Mutating a helical minibinder against a HigA antitoxin

This site on the HigA family addiction module antitoxin from Xanthocytophaga poses a mixed chemical problem. Aromatic and aliphatic side chains lie among lysines, glutamates, an arginine and stretches of loop backbone, so a binder has to cover greasy surface without stranding the polar groups beside it. All the structures and binding effects described here are computed rather than measured, and they may be mistaken.

Target sequence: MEKEHPMHPGILLKKQLQSANIKAKFVAEKIHVSNSQFGDILNGKRRITPKIALLLEKEFGYRAKEWVRLQADYELELERIEMVNGVNESTL

Starting binder, 89 residues: SDDELEDRAWELIRKVKIASIFVETADSLEDRREALRELREEYRSSRAELEEIIRELEDPELRREMERRLRDLERDLRRAERDFREASQ

Backbone model:
């Protein structure tokens, strides 16, 4: 992954599914989530939870602990940005 | 290193899982037969390399995990073969 800036892990998953010619609709069906919920994951609007990561691993071989780690890393970086912006927005 | 071996192992696992999906989603019995042939070839090749990886892994916990994953792939193949046999009747 690009180490210079964070990317929501759902965007990476989307790219990997596309390169494997696996339709997002089929994945949503196999892991028992709605097309809307899975679409939100792939567009970076919803977390990849540990439950989702384990289902992806079971059904498609996408290693669960890697996705959980990527999600946590993304959330930490997003929080750092919010903390810096909150300080900068202050009229201290 | 164990990290490089594990990365390769997961690549092989994904290849077999994806091949199994193509059997499951084939549009015709003829397409399914061809997909099953491809799954068998991928499984044999990947099993051989996974067994080599398992021998080379230093971490016993990781070795045991990869052994479980290899057994899972065998179960996927057996399921695909059973489903094809039933569809062919």
């Amino acid at each position: 992954m690009e180490k210079e800036h964070p990317m929501h892990p759902g965007i990476l998953l989307k790219k990997q599914l596309q390169s494997a010619n696996i339709k997002a609709k089929f994945v949503a069906e196999k892991i028992h989530v709605s097309n809307s919920q899975f679409g939100d994951i792939l567009n970076g609007k919803r977390r990849i939870t540990p439950k989702i990561a384990l289902l992806l691993e079971k059904e498609f071989g996408y290693r669960a602990k890697e996705w959980v780690r990527l999600q946590a890393d993304y959330e930490l970086e997003l929080e750092r940005i919010e903390m810096v912006n909150g300080v900068n927005e202050s009229t201290l | 290193s164990d990290d490089e071996l594990e990365d390769r192992a997961w690549e092989l696992i994904r290849k077999v899982k994806i091949a199994s999906i193509f059997v499951e989603t084939a549009d015709s019995l003829e397409d399914r037969r061809e997909a099953l042939r491809e799954l068998r070839e991928e499984y044999r090749s990947s099993r051989a390399e996974l067994e080599e990886i398992i021998r080379e892994l230093e971490d016993p916990e990781l070795r045991r995990e990869m052994e479980r994953r290899l057994r899972d792939l065998e179960r996927d193949l057996r399921r695909a073969e059973r489903d094809f046999r039933e569809a062919s009747q």

The binder lays its first helix across the site, with one end near target R63, the middle against target G61 and F60, and the other end near target F26 and K30. Its third helix reaches target E57. Each step is compared with the reference, the best design so far, which at first is the starting binder.

Step 1. K17R changes a first-helix lysine that hydrogen bonds to the backbone of target K58 and rests against F60. The variant scores below the reference and is dropped. Arginine still meets F60, but its hydrogen bond goes to the backbone of target E59, which suggests that lysine's reach suits this spot better.

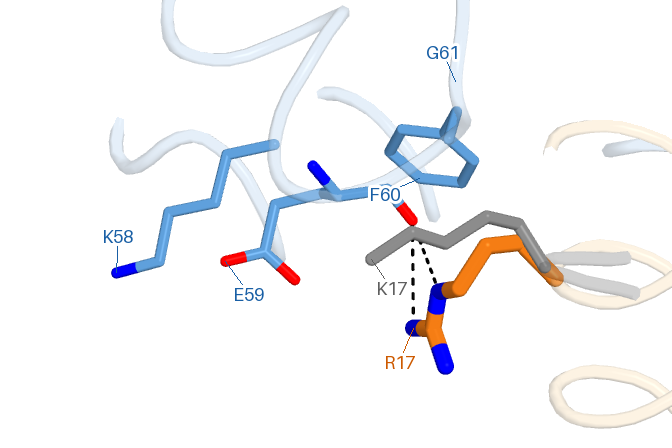
K17R beside target K58, E59, F60 and G61, with the old side chain in gray, the new one in orange and target residues in blue. Throughout, dashed lines are the polar contacts of just the one model drawn; a bond that most other predictions lack is treated as absent in the text.

Step 2. T25Q replaces a threonine that lies against target F26 near the end of the first helix. The predicted effect is positive, and the variant becomes the reference. Glutamine touches the same ring, so the contacts alone do not explain the gain, though it generally sits more comfortably in a helix than threonine does.

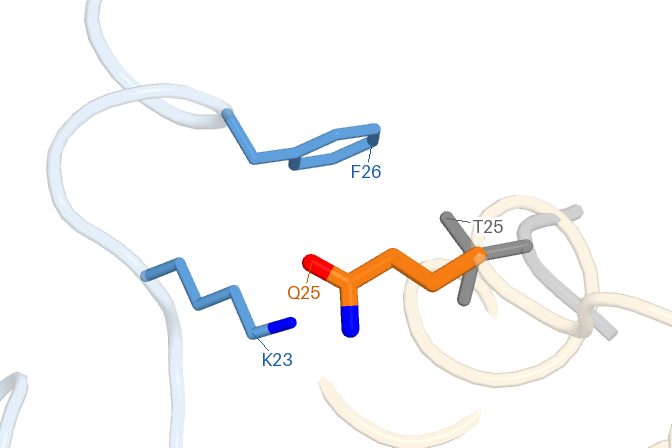
T25Q with target K23 and F26.

Step 3. I18A and I21V shorten two first-helix isoleucines: I18 contacts target I22, and I21 contacts target F26 and F60. The pair is predicted to stabilize the complex, and both are kept. A18 only grazes I22, but V21 now meets I22 as well as both rings, and binder Q25 gains contact with target K23. Smaller side chains may let the helix settle closer, although neither mutation can be credited alone.

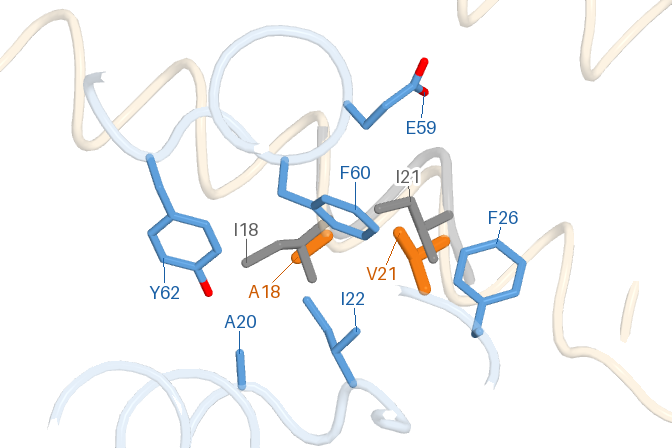
I18A and I21V among target residues including I22, F26 and F60.

Step 4. W10D changes the first-helix tryptophan lying across target E57, G61 and R63, while V21G changes the valine against target I22, F26 and F60. This variant comes out far behind in the prediction and is discarded. No reliable bound arrangement emerges. Losing nonpolar surface at two places, with a helix-weakening glycine besides, is the likely cause, but the contributions cannot be separated.

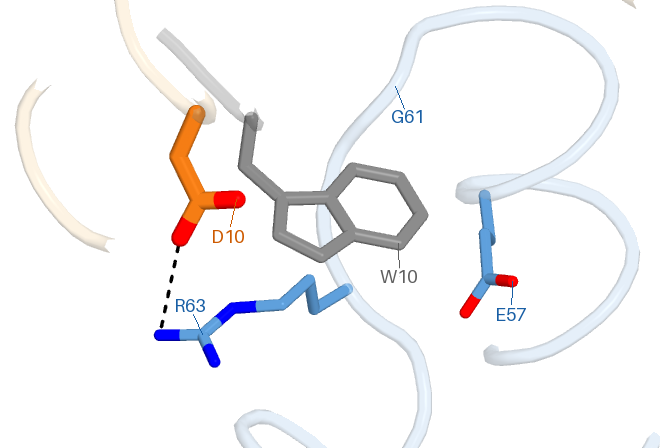
W10D with target E57, G61 and R63.

Step 5. R14E and E24R reverse two charges on the first helix. R14 lies along target G61 and Y62, while E24 touches target F26 and forms a salt bridge with K30. The result is expected to be a much weaker binder, so the reference stands. Its placement on the target is uncertain. Arginine at 24 could repel K30, and glutamate at 14 may suit the loop poorly.

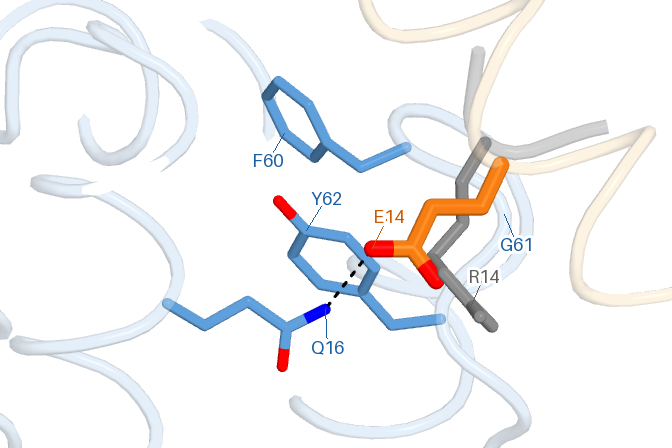
R14E with target Q16, F60, G61 and Y62.

Step 6. R69K alters the third-helix arginine that leans on target E57 and pairs with its charge. The prediction is essentially unchanged, and R69 stays. Lysine keeps the salt bridge without the packing, so a positive charge may be enough here. Elsewhere, binder E65 comes close to the like-charged E57, and binder D7 loses its bridge to target R63.

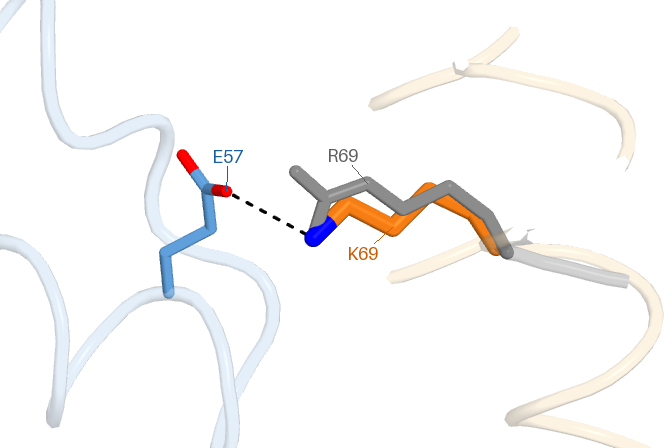
R69K beside target E57.

Step 7. D7Q and I13P both fall in the first helix, where D7 pairs with target R63 and I13 just brushes target G61. The predicted effect is strongly negative, and neither is kept. The complex cannot be modelled with confidence. Proline is the natural suspect, since it breaks backbone hydrogen bonding in the middle of the main binding helix, but it is not tested alone.

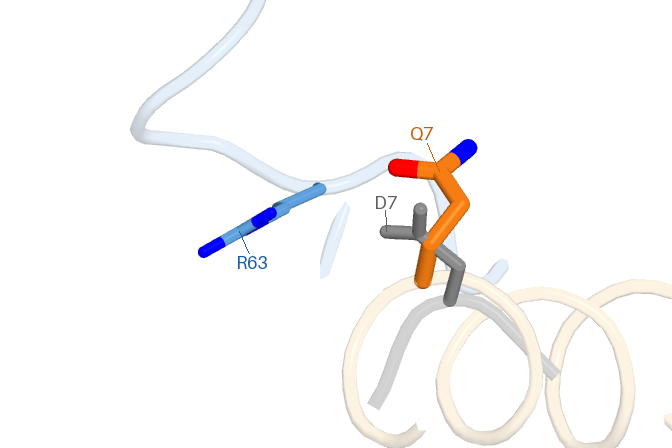
D7Q beside target R63.

Step 8. K17E is combined with E24R. In the reference, K17 bonds to the backbone of target K58 and touches E59 and F60, while E24 meets target F26 and K30. The variant scores far below the reference and is set aside. There is no trustworthy structure to inspect, but glutamate cannot donate lysine's hydrogen bond and would sit near the acidic E59. E24R also appears in step 5 and could contribute to both losses.

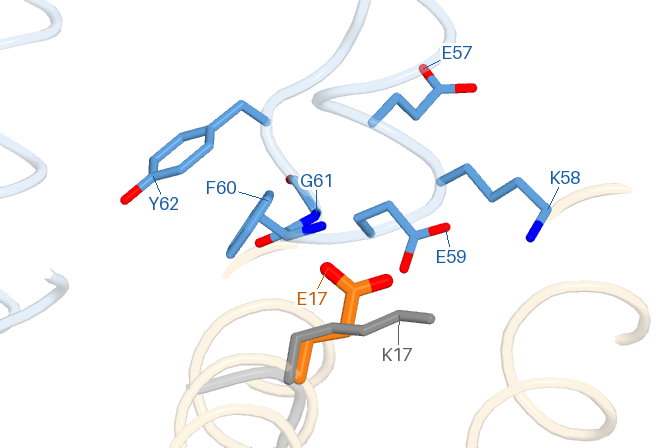
K17E, laid onto the earlier design's pose, with target residues E57 through Y62.

Step 9. V21W puts tryptophan in place of the valine that contacts target I22, F26 and F60. It is predicted to destabilize the complex greatly, and valine stays. Tryptophan reaches both phenylalanines but loses I22, and binder Q25 loses its packing against target K23 and F26 along with a hydrogen bond to the K23 backbone. The bulky ring probably props this end of the helix away from the target.

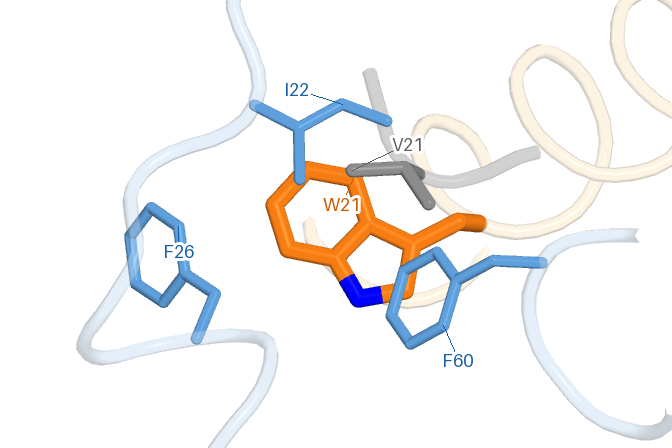
V21W with target I22, F26 and F60.

Step 10. F22H exchanges a first-helix phenylalanine that rests on target N21. The variant comes out ahead in the prediction and becomes the reference. Histidine preserves that contact and adds a hydrogen bond to the backbone of target A20. A ring able to donate a hydrogen bond seems better matched to this polar edge than a purely hydrocarbon one.

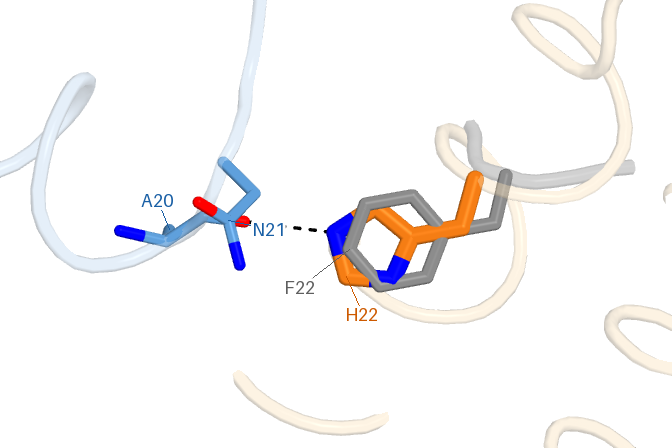
F22H with target A20 and N21.

Step 11. W10F gives the binder a smaller ring where tryptophan covers target E57, G61 and R63. It scores level with the reference, which retains W10. Phenylalanine covers the same residues, suggesting that the indole itself is not essential. Binder D3 gains salt bridges to target R63 and K65, and binder R14 bonds to the G61 backbone, while Q25 slips off target F26.

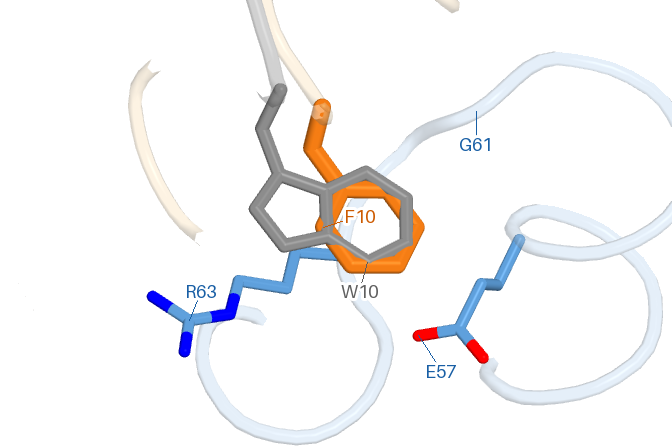
W10F with target E57, G61 and R63.

Step 12. D7H replaces an aspartate that bridges to target R63 but also sits near the negative charge of target E66. The predicted effect is neutral, and D7 remains. Histidine makes only glancing contact with E66. An attraction and a repulsion disappear together and may roughly cancel.

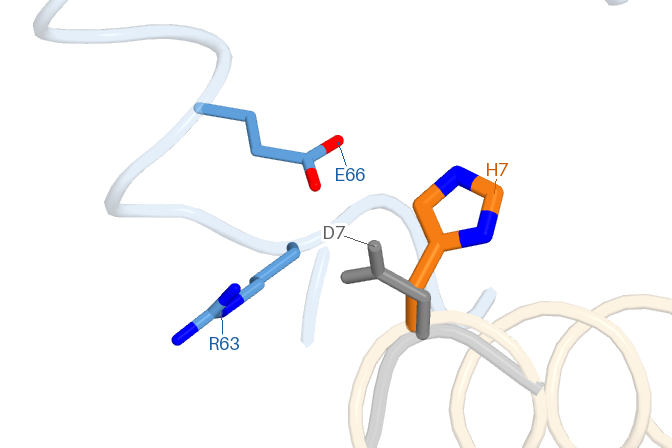
D7H with target R63 and E66.

Step 13. W10Y substitutes tyrosine for the tryptophan over target E57, G61 and R63. The prediction hardly moves, so the reference is unchanged. Tyrosine keeps those contacts, and binder D3 and R14 gain the same interactions as in step 11. Against that, binder K17 loses its bond to target K58, Q25 its contact with target F26, and R69 its bridge to target E57. Any of the three aromatic faces appears adequate here.

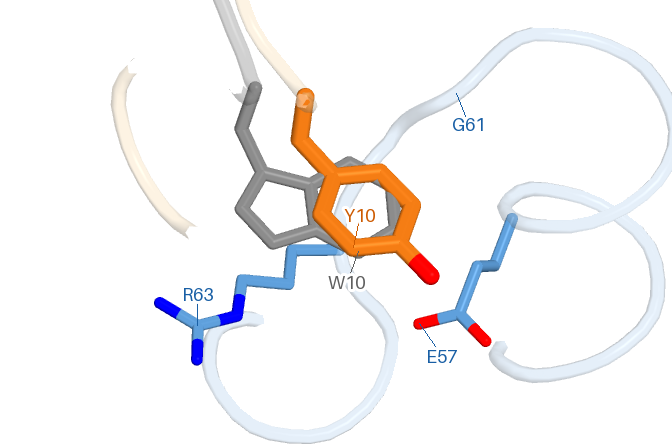
W10Y with target E57, G61 and R63.

Step 14. Q25R changes a glutamine that by now hydrogen bonds to the backbone of target N21 and K23 and lies against K23 and F26. The variant is expected to be a weaker binder and is not carried forward. Arginine retains only the F26 contact. It probably cannot stand in for an amide that both donates and accepts hydrogen bonds, and its charge may be unwelcome near K23.

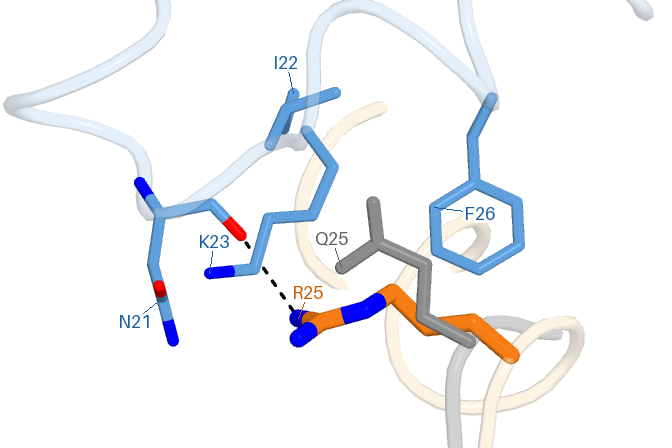
Q25R with target N21, I22, K23 and F26.

Step 15. Q25L replaces that same backbone-bonding glutamine, and D72T changes a third-helix aspartate in marginal contact with target K58. Together they score below the reference and are dropped. Leucine touches only target F26, and T72 has no consistent partner. The missing hydrogen bonds are a plausible cause, in line with step 14, though D72T may share responsibility.

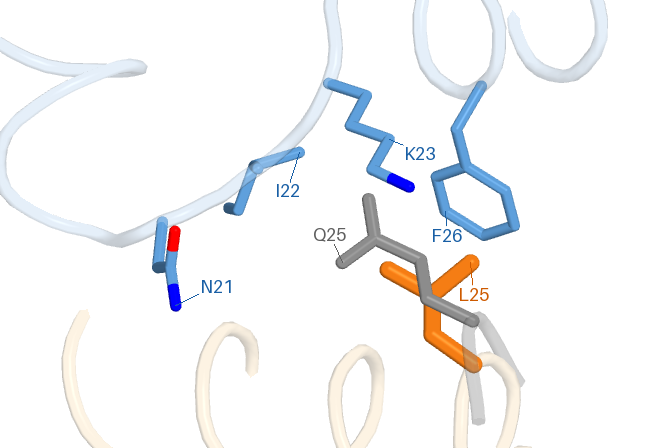
Q25L with target N21, I22, K23 and F26.

Step 16. R14L changes the arginine along target G61 and Y62, and D27K changes a binder loop residue that skims target K23. The pair comes out behind in the prediction, and neither is kept. Leucine still contacts G61 and Y62, whereas K27 brings a positive charge close to K23. That repulsion could explain the loss, as could removing arginine's polar tip from beside the target loop.

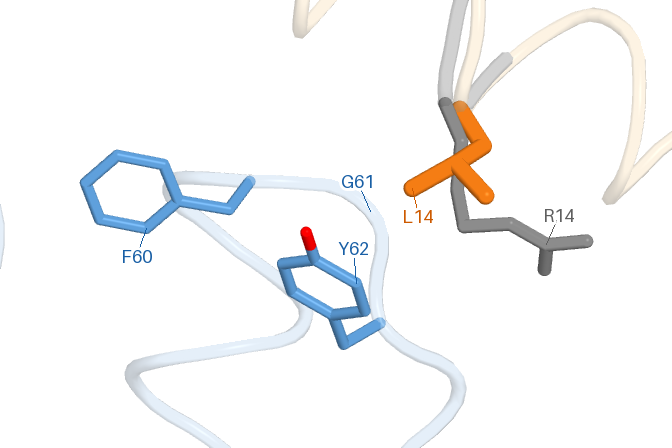
R14L with target F60, G61 and Y62.

The best design overall is the reference from step 10, which carries I18A, I21V, F22H and T25Q. It is predicted to be a much stronger binder than the starting design, and its interface is modelled with confidence.

Final sequence: SDDELEDRAWELIRKVKAASVHVEQADSLEDRREALRELREEYRSSRAELEEIIRELEDPELRREMERRLRDLERDLRRAERDFREASQ

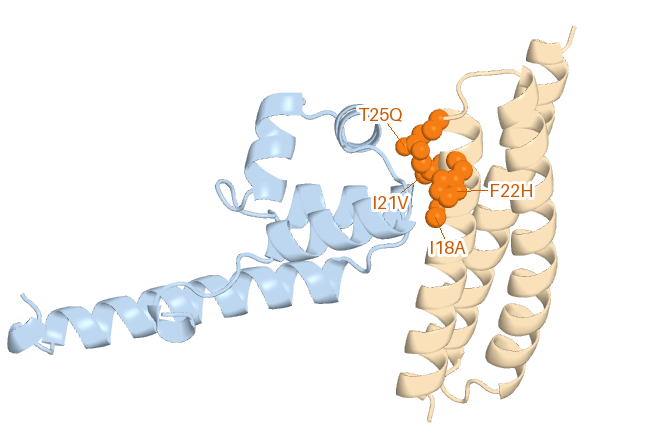
The whole final complex, with the target in pale blue, the binder in pale orange and the side chains that differ from the start as orange spheres.

The predictions favor an unbroken first helix with compact nonpolar residues facing target I22, F26 and F60: valine at binder position 21, accompanied by alanine at 18. Beside that patch they favor side chains that hydrogen bond to target backbone, with histidine at 22 reaching A20, glutamine at 25 reaching N21 and K23, and lysine at 17 reaching K58. Position 10 accepts tryptophan, phenylalanine or tyrosine over target E57, G61 and R63.

The favored design also retains R14 along target G61 and Y62 and E24 opposite target K30, though neither is mutated alone, and an untested salt bridge from E6 to target R63. There is more latitude at 7, which tolerates histidine, and at 69, which tolerates lysine. The predictions argue against a bulky ring at 21 and against arginine at 17 or 25. On the less direct evidence of paired mutations, they also discourage proline or glycine within the binding helix, aspartate at 10, leucine at 25, and charge reversals at 14, 17, 24 or 27.